The site on this VOC domain-containing protein posed a mixed chemical problem. Its helices and loops placed aromatic and aliphatic side chains among charged ones, so a binder had to cover nonpolar surface while leaving the charges paired or solvated.

Target sequence: MKMRRIDHLVLTVSDLEACKRFYHEVFDMPVIDDQTNDDVVTLRCGHQLIRLQKTDRANPLVAKHPTVGAADFCMIVGDQLEDVLHHLKSYYVEVITNEPIVKHGSEGEMRSIYLYDPDQNLLEISTYANK

Starting minibinder, 76 residues: MKKMKDASPEEKEFKRRRLRFLMWNIYKKNGIPSSVDPEEFLEKEFGLTLEEYSDIFDHGTPEEKAEVDRLIRKYL

Folding the sequences together gives this model.
Amino acid sequence: MKMRRIDHLVLTVSDLEACKRFYHEVFDMPVIDDQTNDDVVTLRCGHQLIRLQKTDRANPLVAKHPTVGAADFCMIVGDQLEDVLHHLKSYYVEVITNEPIVKHGSEGEMRSIYLYDPDQNLLEISTYANK
Amino acid sequence: MKKMKDASPEEKEFKRRRLRFLMWNIYKKNGIPSSVDPEEFLEKEFGLTLEEYSDIFDHGTPEEKAEVDRLIRKYL
């Protein structure tokens, strides 16, 4: 048996509208399916989906301990990190690391910056050095 | 970024969306109803039109940008 790829991630959120606006408007992620009344929003990030879900939804098929702010994941951006930092500043989005940090990812060495989303999930935004 | 008078329809929509995102975060933090129009709030509270705000934010002197930033930070 061979897994191919991650298809989607589910984030547990307390404020579905604020998180939807953050990912859609700041990161330019298209909203694929907006079921805010069912406490679910789906956004596209490249070839993957990010699904936002509230902690109090009735759906039994959820994580055993759905926890606001428990996610910690990395996304690759196509822009220069300096332009990303300028963009985030223009939206008044605070960045934890104002200077990029050297990290190691699936394709080798990367440069990364870190920030929190509205529900305190840790976001790493990265570019690969020679890509 | 072009000044508002010279901006394409797409650039103008970006400037509106950027203002709207900021204002909704201000509204949430300060208990202001989400129905309040962002451009009306901007004019009433900051004395700036969307055009003036956008041109200062994107092209203003350091002093003009700092004054607008100071006003925004009062609500954040």
């Amino acid at each position: 048996m061979k897994m191919r790829r991650i298809d989607h991630l589910v984030l547990t959120v307390s404020d579905l509208e604020a998180c939807k606006r953050f990912y859609h408007e700041v990161f330019d992620m298209p909203v694929i399916d907006d079921q805010t009344n069912d406490d679910v929003v789906t956004l596209r990030c490249g070839h993957q989906l990010i699904r936002l879900q509230k902690t109090d939804r009735a759906n039994p098929l959820v994580a055993k301990h759905p926890t606001v702010g428990a996610a910690d994941f990395c996304m690759i951006v196509g822009d220069q990190l300096e332009d990303v930092l300028h963009h985030l500043k223009s939206y008044y989005v605070e960045v934890i690391t104002n200077e990029p940090i050297v990290k190691h990812g699936s394709e080798g060495e990367m440069r990364s910056i870190y920030l929190y989303d509205p529900d305190q999930n840790l976001l790493e935004i990265s570019t690969y050095a020679n890509k | 970024m072009k000044k508002m008078k010279d901006a394409s329809p797409e650039e103008k929509e970006f400037k509106r969306r950027r203002l709207r995102f900021l204002m909704w975060n201000i509204y949430k933090k300060n208990g202001i109803p989400s129905s309040v129009d962002p451009e009306e709030f901007l004019e009433k509270e900051f004395g700036l039109t969307l055009e003036e705000y956008s041109d200062i934010f994107d092209h203003g002197t350091p002093e003009e940008k700092a004054e607008v930033d100071r006003l925004i930070r009062k609500y954040l």

All structures and binding outcomes here were computed, and none was measured. Each mutant was built on the best design so far and compared with it, and edits were carried forward only where stated.

## Mutant 1: P62E and D69E

Both edits lay in binder helix 4, where P62 had no steady target contact and D69 hydrogen-bonded to target Y92. The pair made the binder less sticky in the model. No reliable pose emerged to explain the loss or separate the edits.

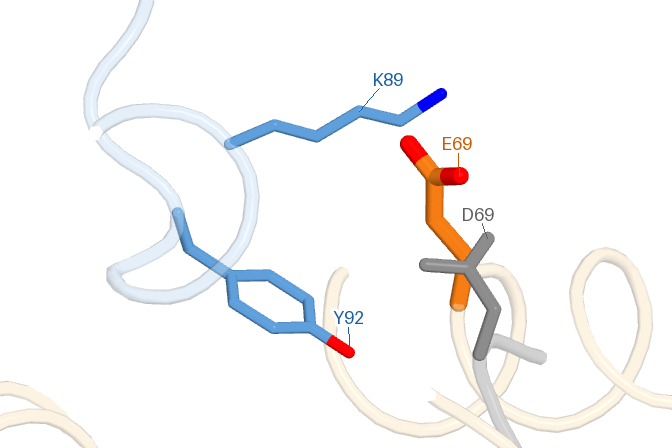
D69E near target K89 and Y92, with the old side chain gray, the new one orange and target residues blue. Here and below, any dashes link polar atoms that lie close in one sampled model; the text follows the consensus of the predictions, so the two can differ.

## Mutant 2: F21R

F21, in binder helix 1, rested against target R21, F22, V26 and Y91. The predicted outcome of F21R was a large loss of affinity. The complex could not be placed confidently, but a charge probably suited this mostly nonpolar patch poorly.

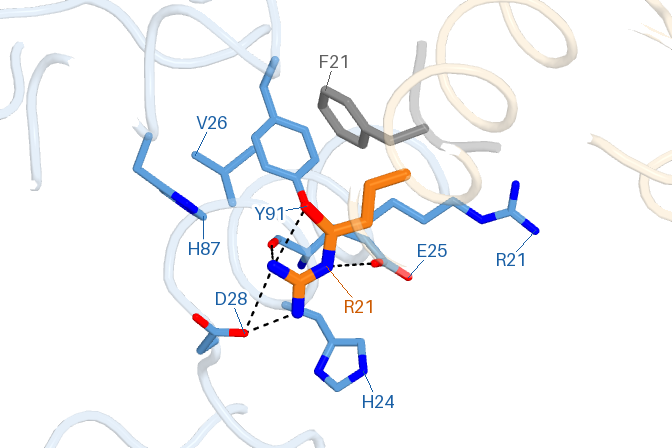
F21R with target R21, E25, V26 and Y91.

## Mutant 3: L22A

L22, also in helix 1, leaned on target Y92. The L22A mutant was a weaker predicted binder. Its pose was uncertain, though alanine was plausibly too short to cover the ring.

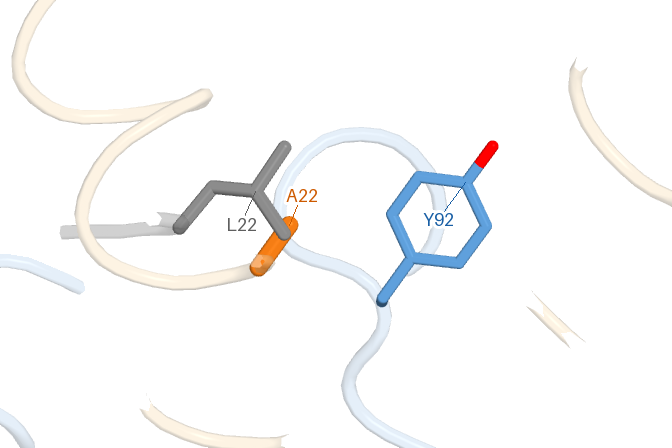
L22A beside target Y92.

## Mutant 4: F21L

Leucine replaced the binder ring that touched target R21, F22, V26 and Y91. With F21L introduced, modelled binding weakened. No dependable pose resulted, but nonpolar character alone seemed insufficient here.

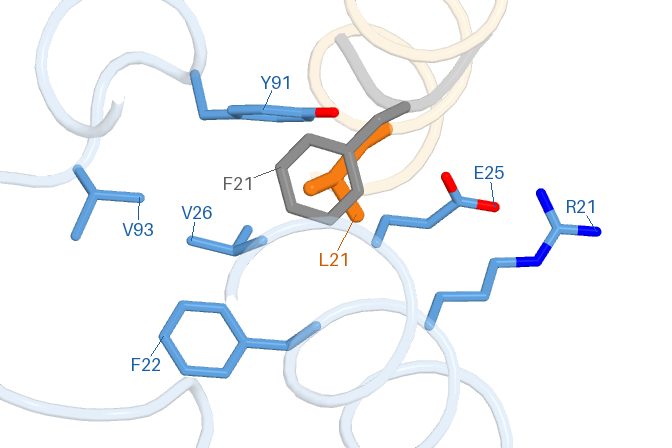
F21L with target R21, F22, V26 and Y91.

## Mutant 5: L22V and F57V

Valines replaced binder L22, which touched target Y92, and F57 in helix 3, which touched target S90 and Y92. The pair was predicted to be highly beneficial, and both edits were carried forward.

Binder V22 contacted target Y91 and Y92, while V57 touched only target S90. Binder F14 gained contact with target H87, binder R17 formed a salt bridge with target E25, and binder D69 lost its hydrogen bond. Smaller side chains may have let the helices settle better, though neither edit was tested alone.

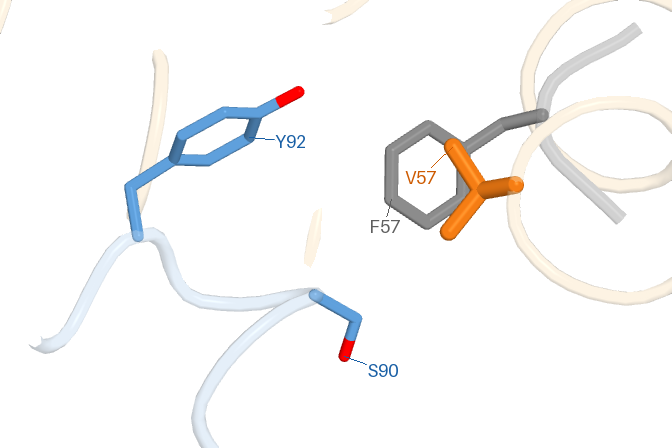
F57V beside target S90 and Y92.

## Mutant 6: F14Q

Binder F14, in helix 1, lay against target H87 and Y91. F14Q made the modelled binder stickier and was kept. Glutamine only grazed target Y91, but binder R17 switched its salt bridge from target E25 to D28, and binder D69 regained its bond to target Y92. Removing the ring perhaps eased the fit elsewhere.

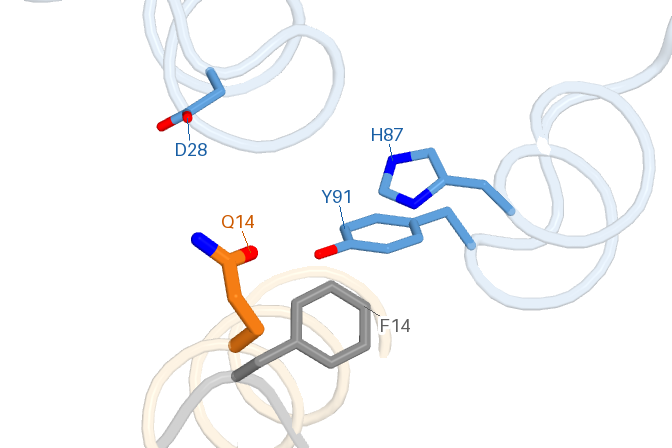
F14Q with target D28, H87 and Y91.

## Mutant 7: F21Y

This edit added a hydroxyl to the binder ring contacting target R21, F22, E25, V26 and Y91. The prediction was a gain of affinity, and F21Y was carried forward. The contacts were unchanged and did not explain the gain. Tyrosine may have preserved the aromatic fit while better suiting the patch's polar rim.

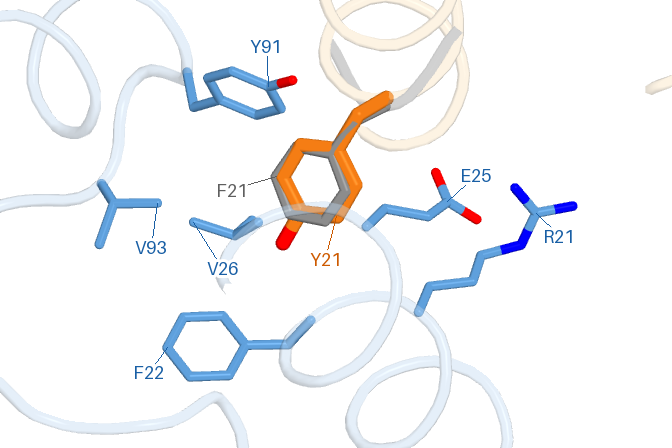
F21Y with target R21, F22, E25, V26 and Y91.

## Mutant 8: D69L

Binder D69 hydrogen-bonded to target Y92. The D69L mutant was computed to be a roughly equivalent binder and was not kept. Leucine lay against that tyrosine instead. Among other shifts, binder Q14 gained a hydrogen bond to target Y91 and binder D58 lost one to target H86, so gains and losses may have cancelled.

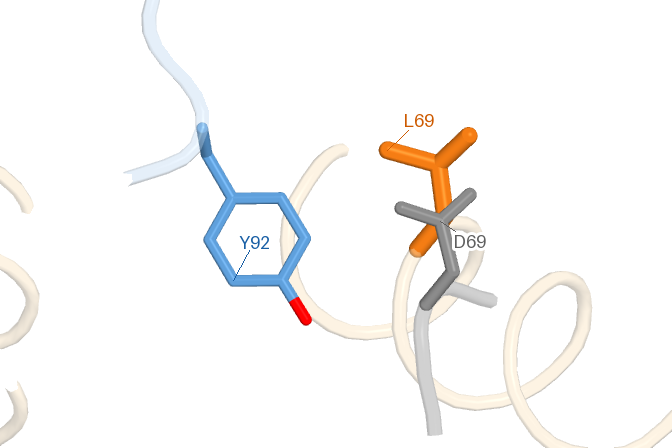
D69L beside target Y92.

## Mutant 9: R17E and I72R

R17 in binder helix 1 touched target E25 and paired with target D28, while I72 in helix 4 touched target Y92. With both edits introduced, predicted binding weakened.

Binder E17 scarcely reached target E25, and binder R72 stayed against target Y92. Binder D69 lost its hydrogen bond, and binder R73 lost hold of target Y92 and E94. Repulsion at position 17 or disruption around helix 4 could have been responsible.

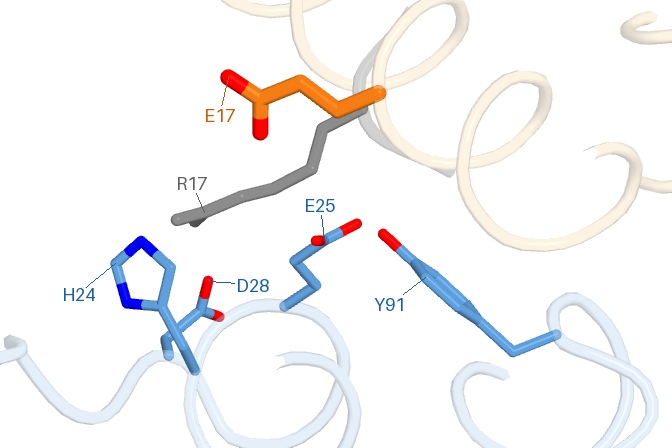
R17E with target E25 and D28.

## Mutant 10: R17Q

Glutamine replaced the binder arginine that contacted target E25 and D28. R17Q was predicted to be neutral for binding. The salt bridge disappeared, but glutamine rested on target E25 and hydrogen-bonded to its backbone, possibly compensating.

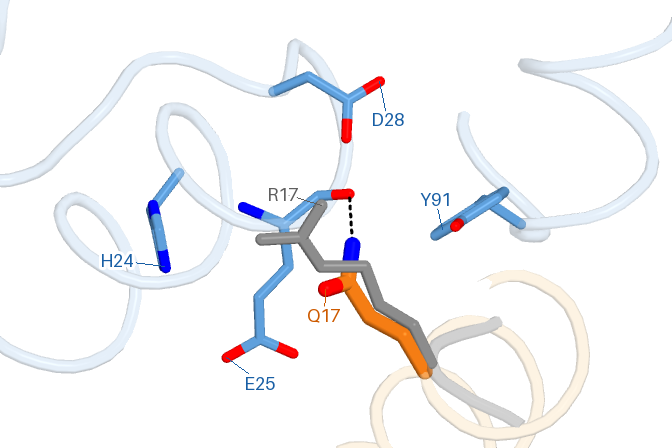
R17Q with target E25 and D28.

## Mutant 11: R17K

Lysine retained the charge with which binder R17 had engaged target D28. The modelled binder was about as sticky as before. K17 only brushed target E25 and Y91, and binder D69 lost its hydrogen bond. The salt bridge again appeared dispensable, although R17 stayed in the design.

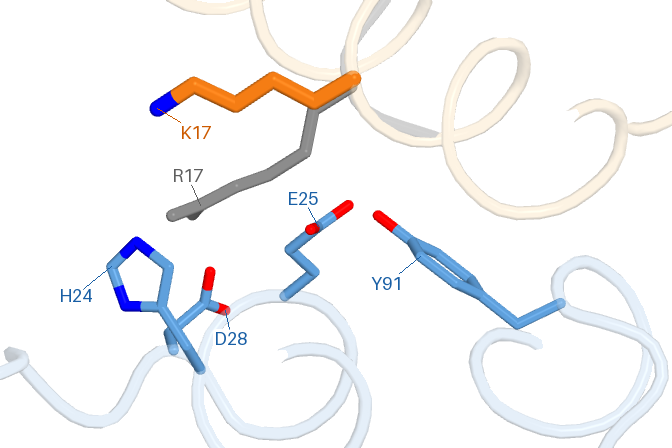
R17K with target E25, D28 and Y91.

## Mutant 12: W24H

W24 in binder helix 1 covered target E17, A18 and R21. The computed outcome of W24H was a loss of affinity. Histidine made only faint contact with target R21. New hydrogen bonds to that arginine from binder N25 and the Y21 backbone apparently could not replace the broad indole surface.

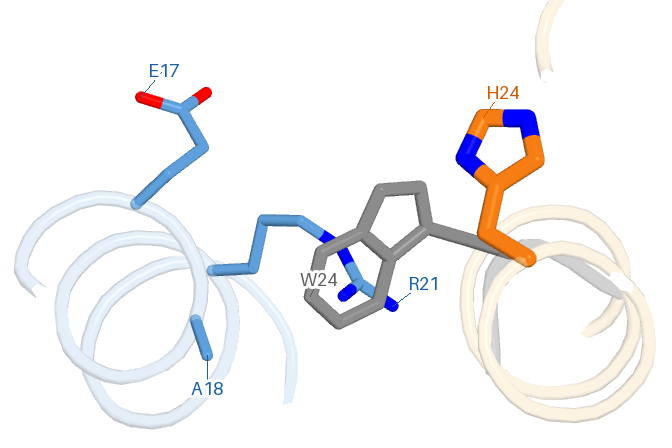
W24H with target E17, A18 and R21.

## Mutant 13: D58L

D58 in binder helix 3 hydrogen-bonded to target H86. Against the best design so far, D58L was a weaker predicted binder. L58 held the histidine through a backbone hydrogen bond, suggesting that the carboxylate had been the better partner.

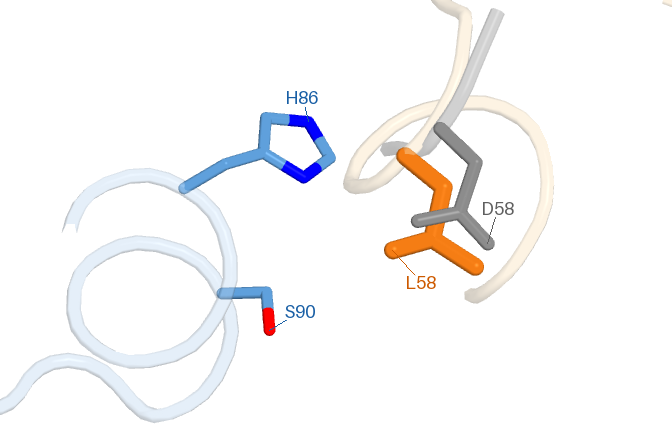
D58L beside target H86 and S90.

## Mutant 14: V57Y

Binder V57 sat against target S90. When V57Y was introduced, computed binding weakened sharply. Tyrosine contacted and hydrogen-bonded to target Y92, but the bonds from binder R18 to target S90 and binder D58 to target H86 were lost. The bulky ring probably displaced its neighbours.

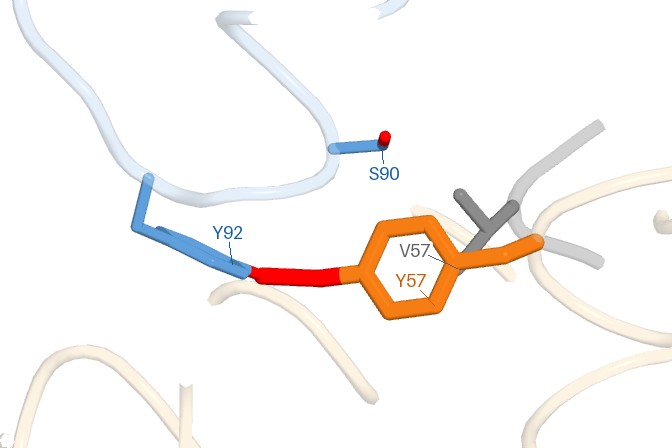
V57Y beside target S90 and Y92.

## Mutant 15: R73F

R73 in binder helix 4 lay along target Y92 and formed a salt bridge with target E94. R73F was predicted to be neutral. Phenylalanine retained the tyrosine contact, and binder D69 also settled against that ring, perhaps offsetting the lost charge pair.

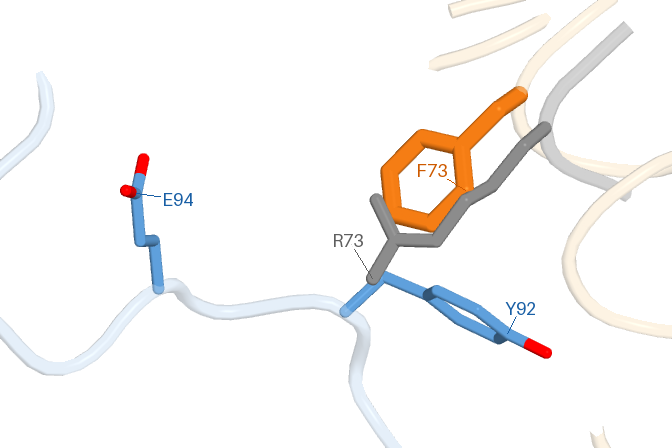
R73F beside target Y92 and E94.

## Mutant 16: D58Y

Tyrosine replaced the binder aspartate bonded to target H86. This made the binder less sticky in the model. Y58 leaned on the histidine without a hydrogen bond, and target S90 lost its bond to binder R18 and its contact with binder V57. A small polar side chain seemed to fit better.

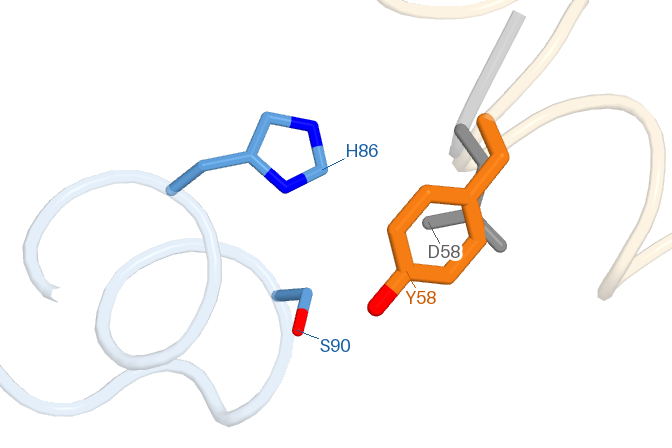
D58Y beside target H86 and S90.

## Mutant 17: I72S

Binder I72 pressed against target Y92. The prediction for I72S was a loss of affinity. Serine still touched the tyrosine and added a hydrogen bond, which was probably worth less than isoleucine's nonpolar cover.

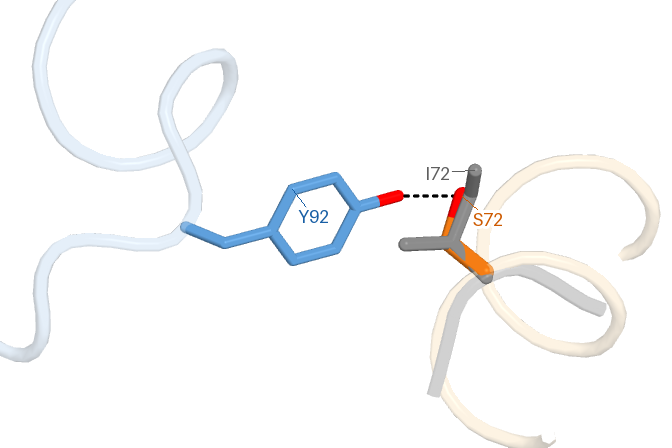
I72S beside target Y92.

## Mutant 18: R18M and Y21W

In binder helix 1, R18 touched target S90 and Y91 and hydrogen-bonded to the serine, while Y21 occupied the patch around target F22 and V26. The double mutant was a weaker binder by prediction.

Binder M18 kept both neighbours but lost the serine bond, and W21 lost contact with target E25. Both gained backbone-mediated hydrogen bonds with target Y91, and binder Q14 bonded to target H87. These gains apparently fell short, but neither edit could be singled out.

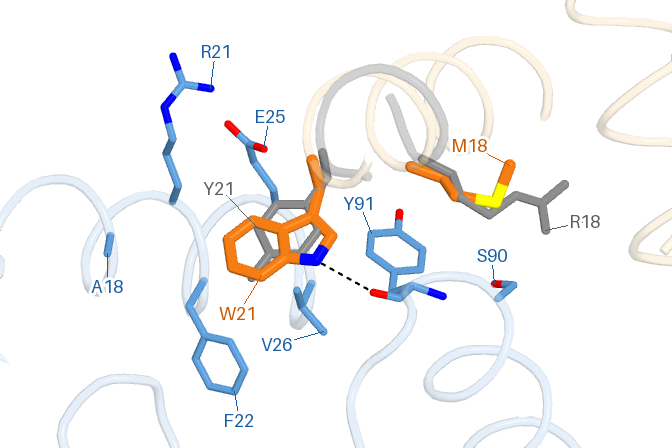
Y21W and R18M with target F22, E25, V26, S90 and Y91.

## Mutant 19: K28N

K28 in binder helix 1 formed a salt bridge with target D15. With K28N introduced, predicted binding weakened. Asparagine made no lasting target contact, presumably lacking both the reach and the charge.

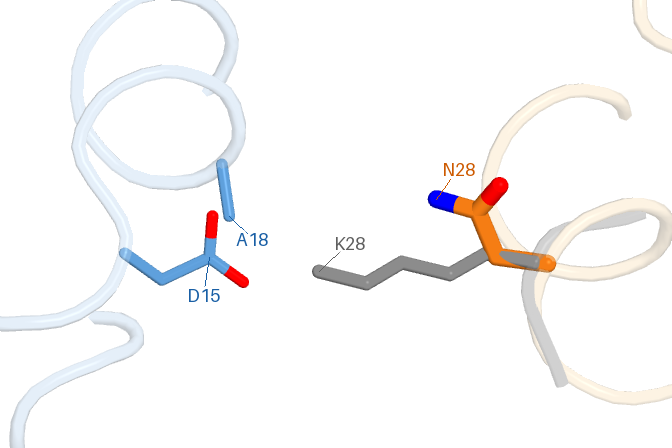
K28N beside target D15 and A18.

## What the predictions favored

The best design overall was mutant 7, which carried F14Q, F21Y, L22V and F57V. It ranked far above the start in predicted binding, and its interface was modelled with confidence.

Final sequence: MKKMKDASPEEKEQKRRRLRYVMWNIYKKNGIPSSVDPEEFLEKEFGLTLEEYSDIVDHGTPEEKAEVDRLIRKYL

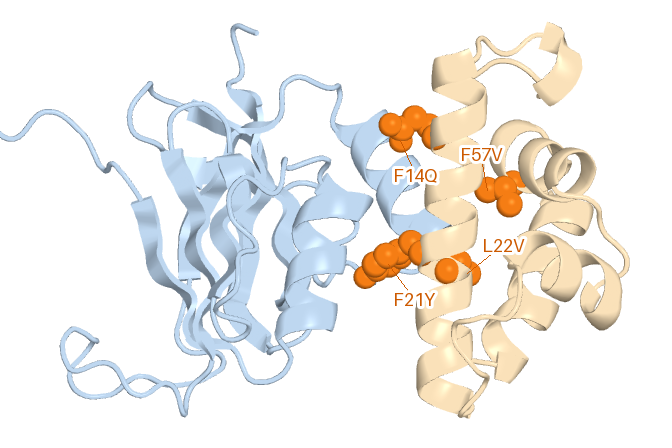
The final complex, with the target pale blue, the binder pale orange and side chains that differ from the start as orange spheres.

Along binder helix 1, the predictions favored tyrosine at 21 on the patch around target F22, V26 and Y91, tryptophan at 24 over target E17, A18 and R21, and lysine at 28 opposite target D15. Glutamine was preferred to phenylalanine at 14. Valines at binder positions 22 and 57 were favored as a pair, along with aspartate at 58 for target H86 and isoleucine at 72 for target Y92. The hydrogen bond from binder R18 to target S90 looked worth preserving, though it was never tested alone.

Binder positions 17, 69 and 73 each tolerated a substitution that removed their charge. The predictions disfavored arginine or leucine at 21, alanine at 22, histidine at 24, asparagine at 28, tyrosine at 57, larger uncharged side chains at 58 and serine at 72. An added hydrogen bond did not appear to repay lost nonpolar cover or crowding near target S90.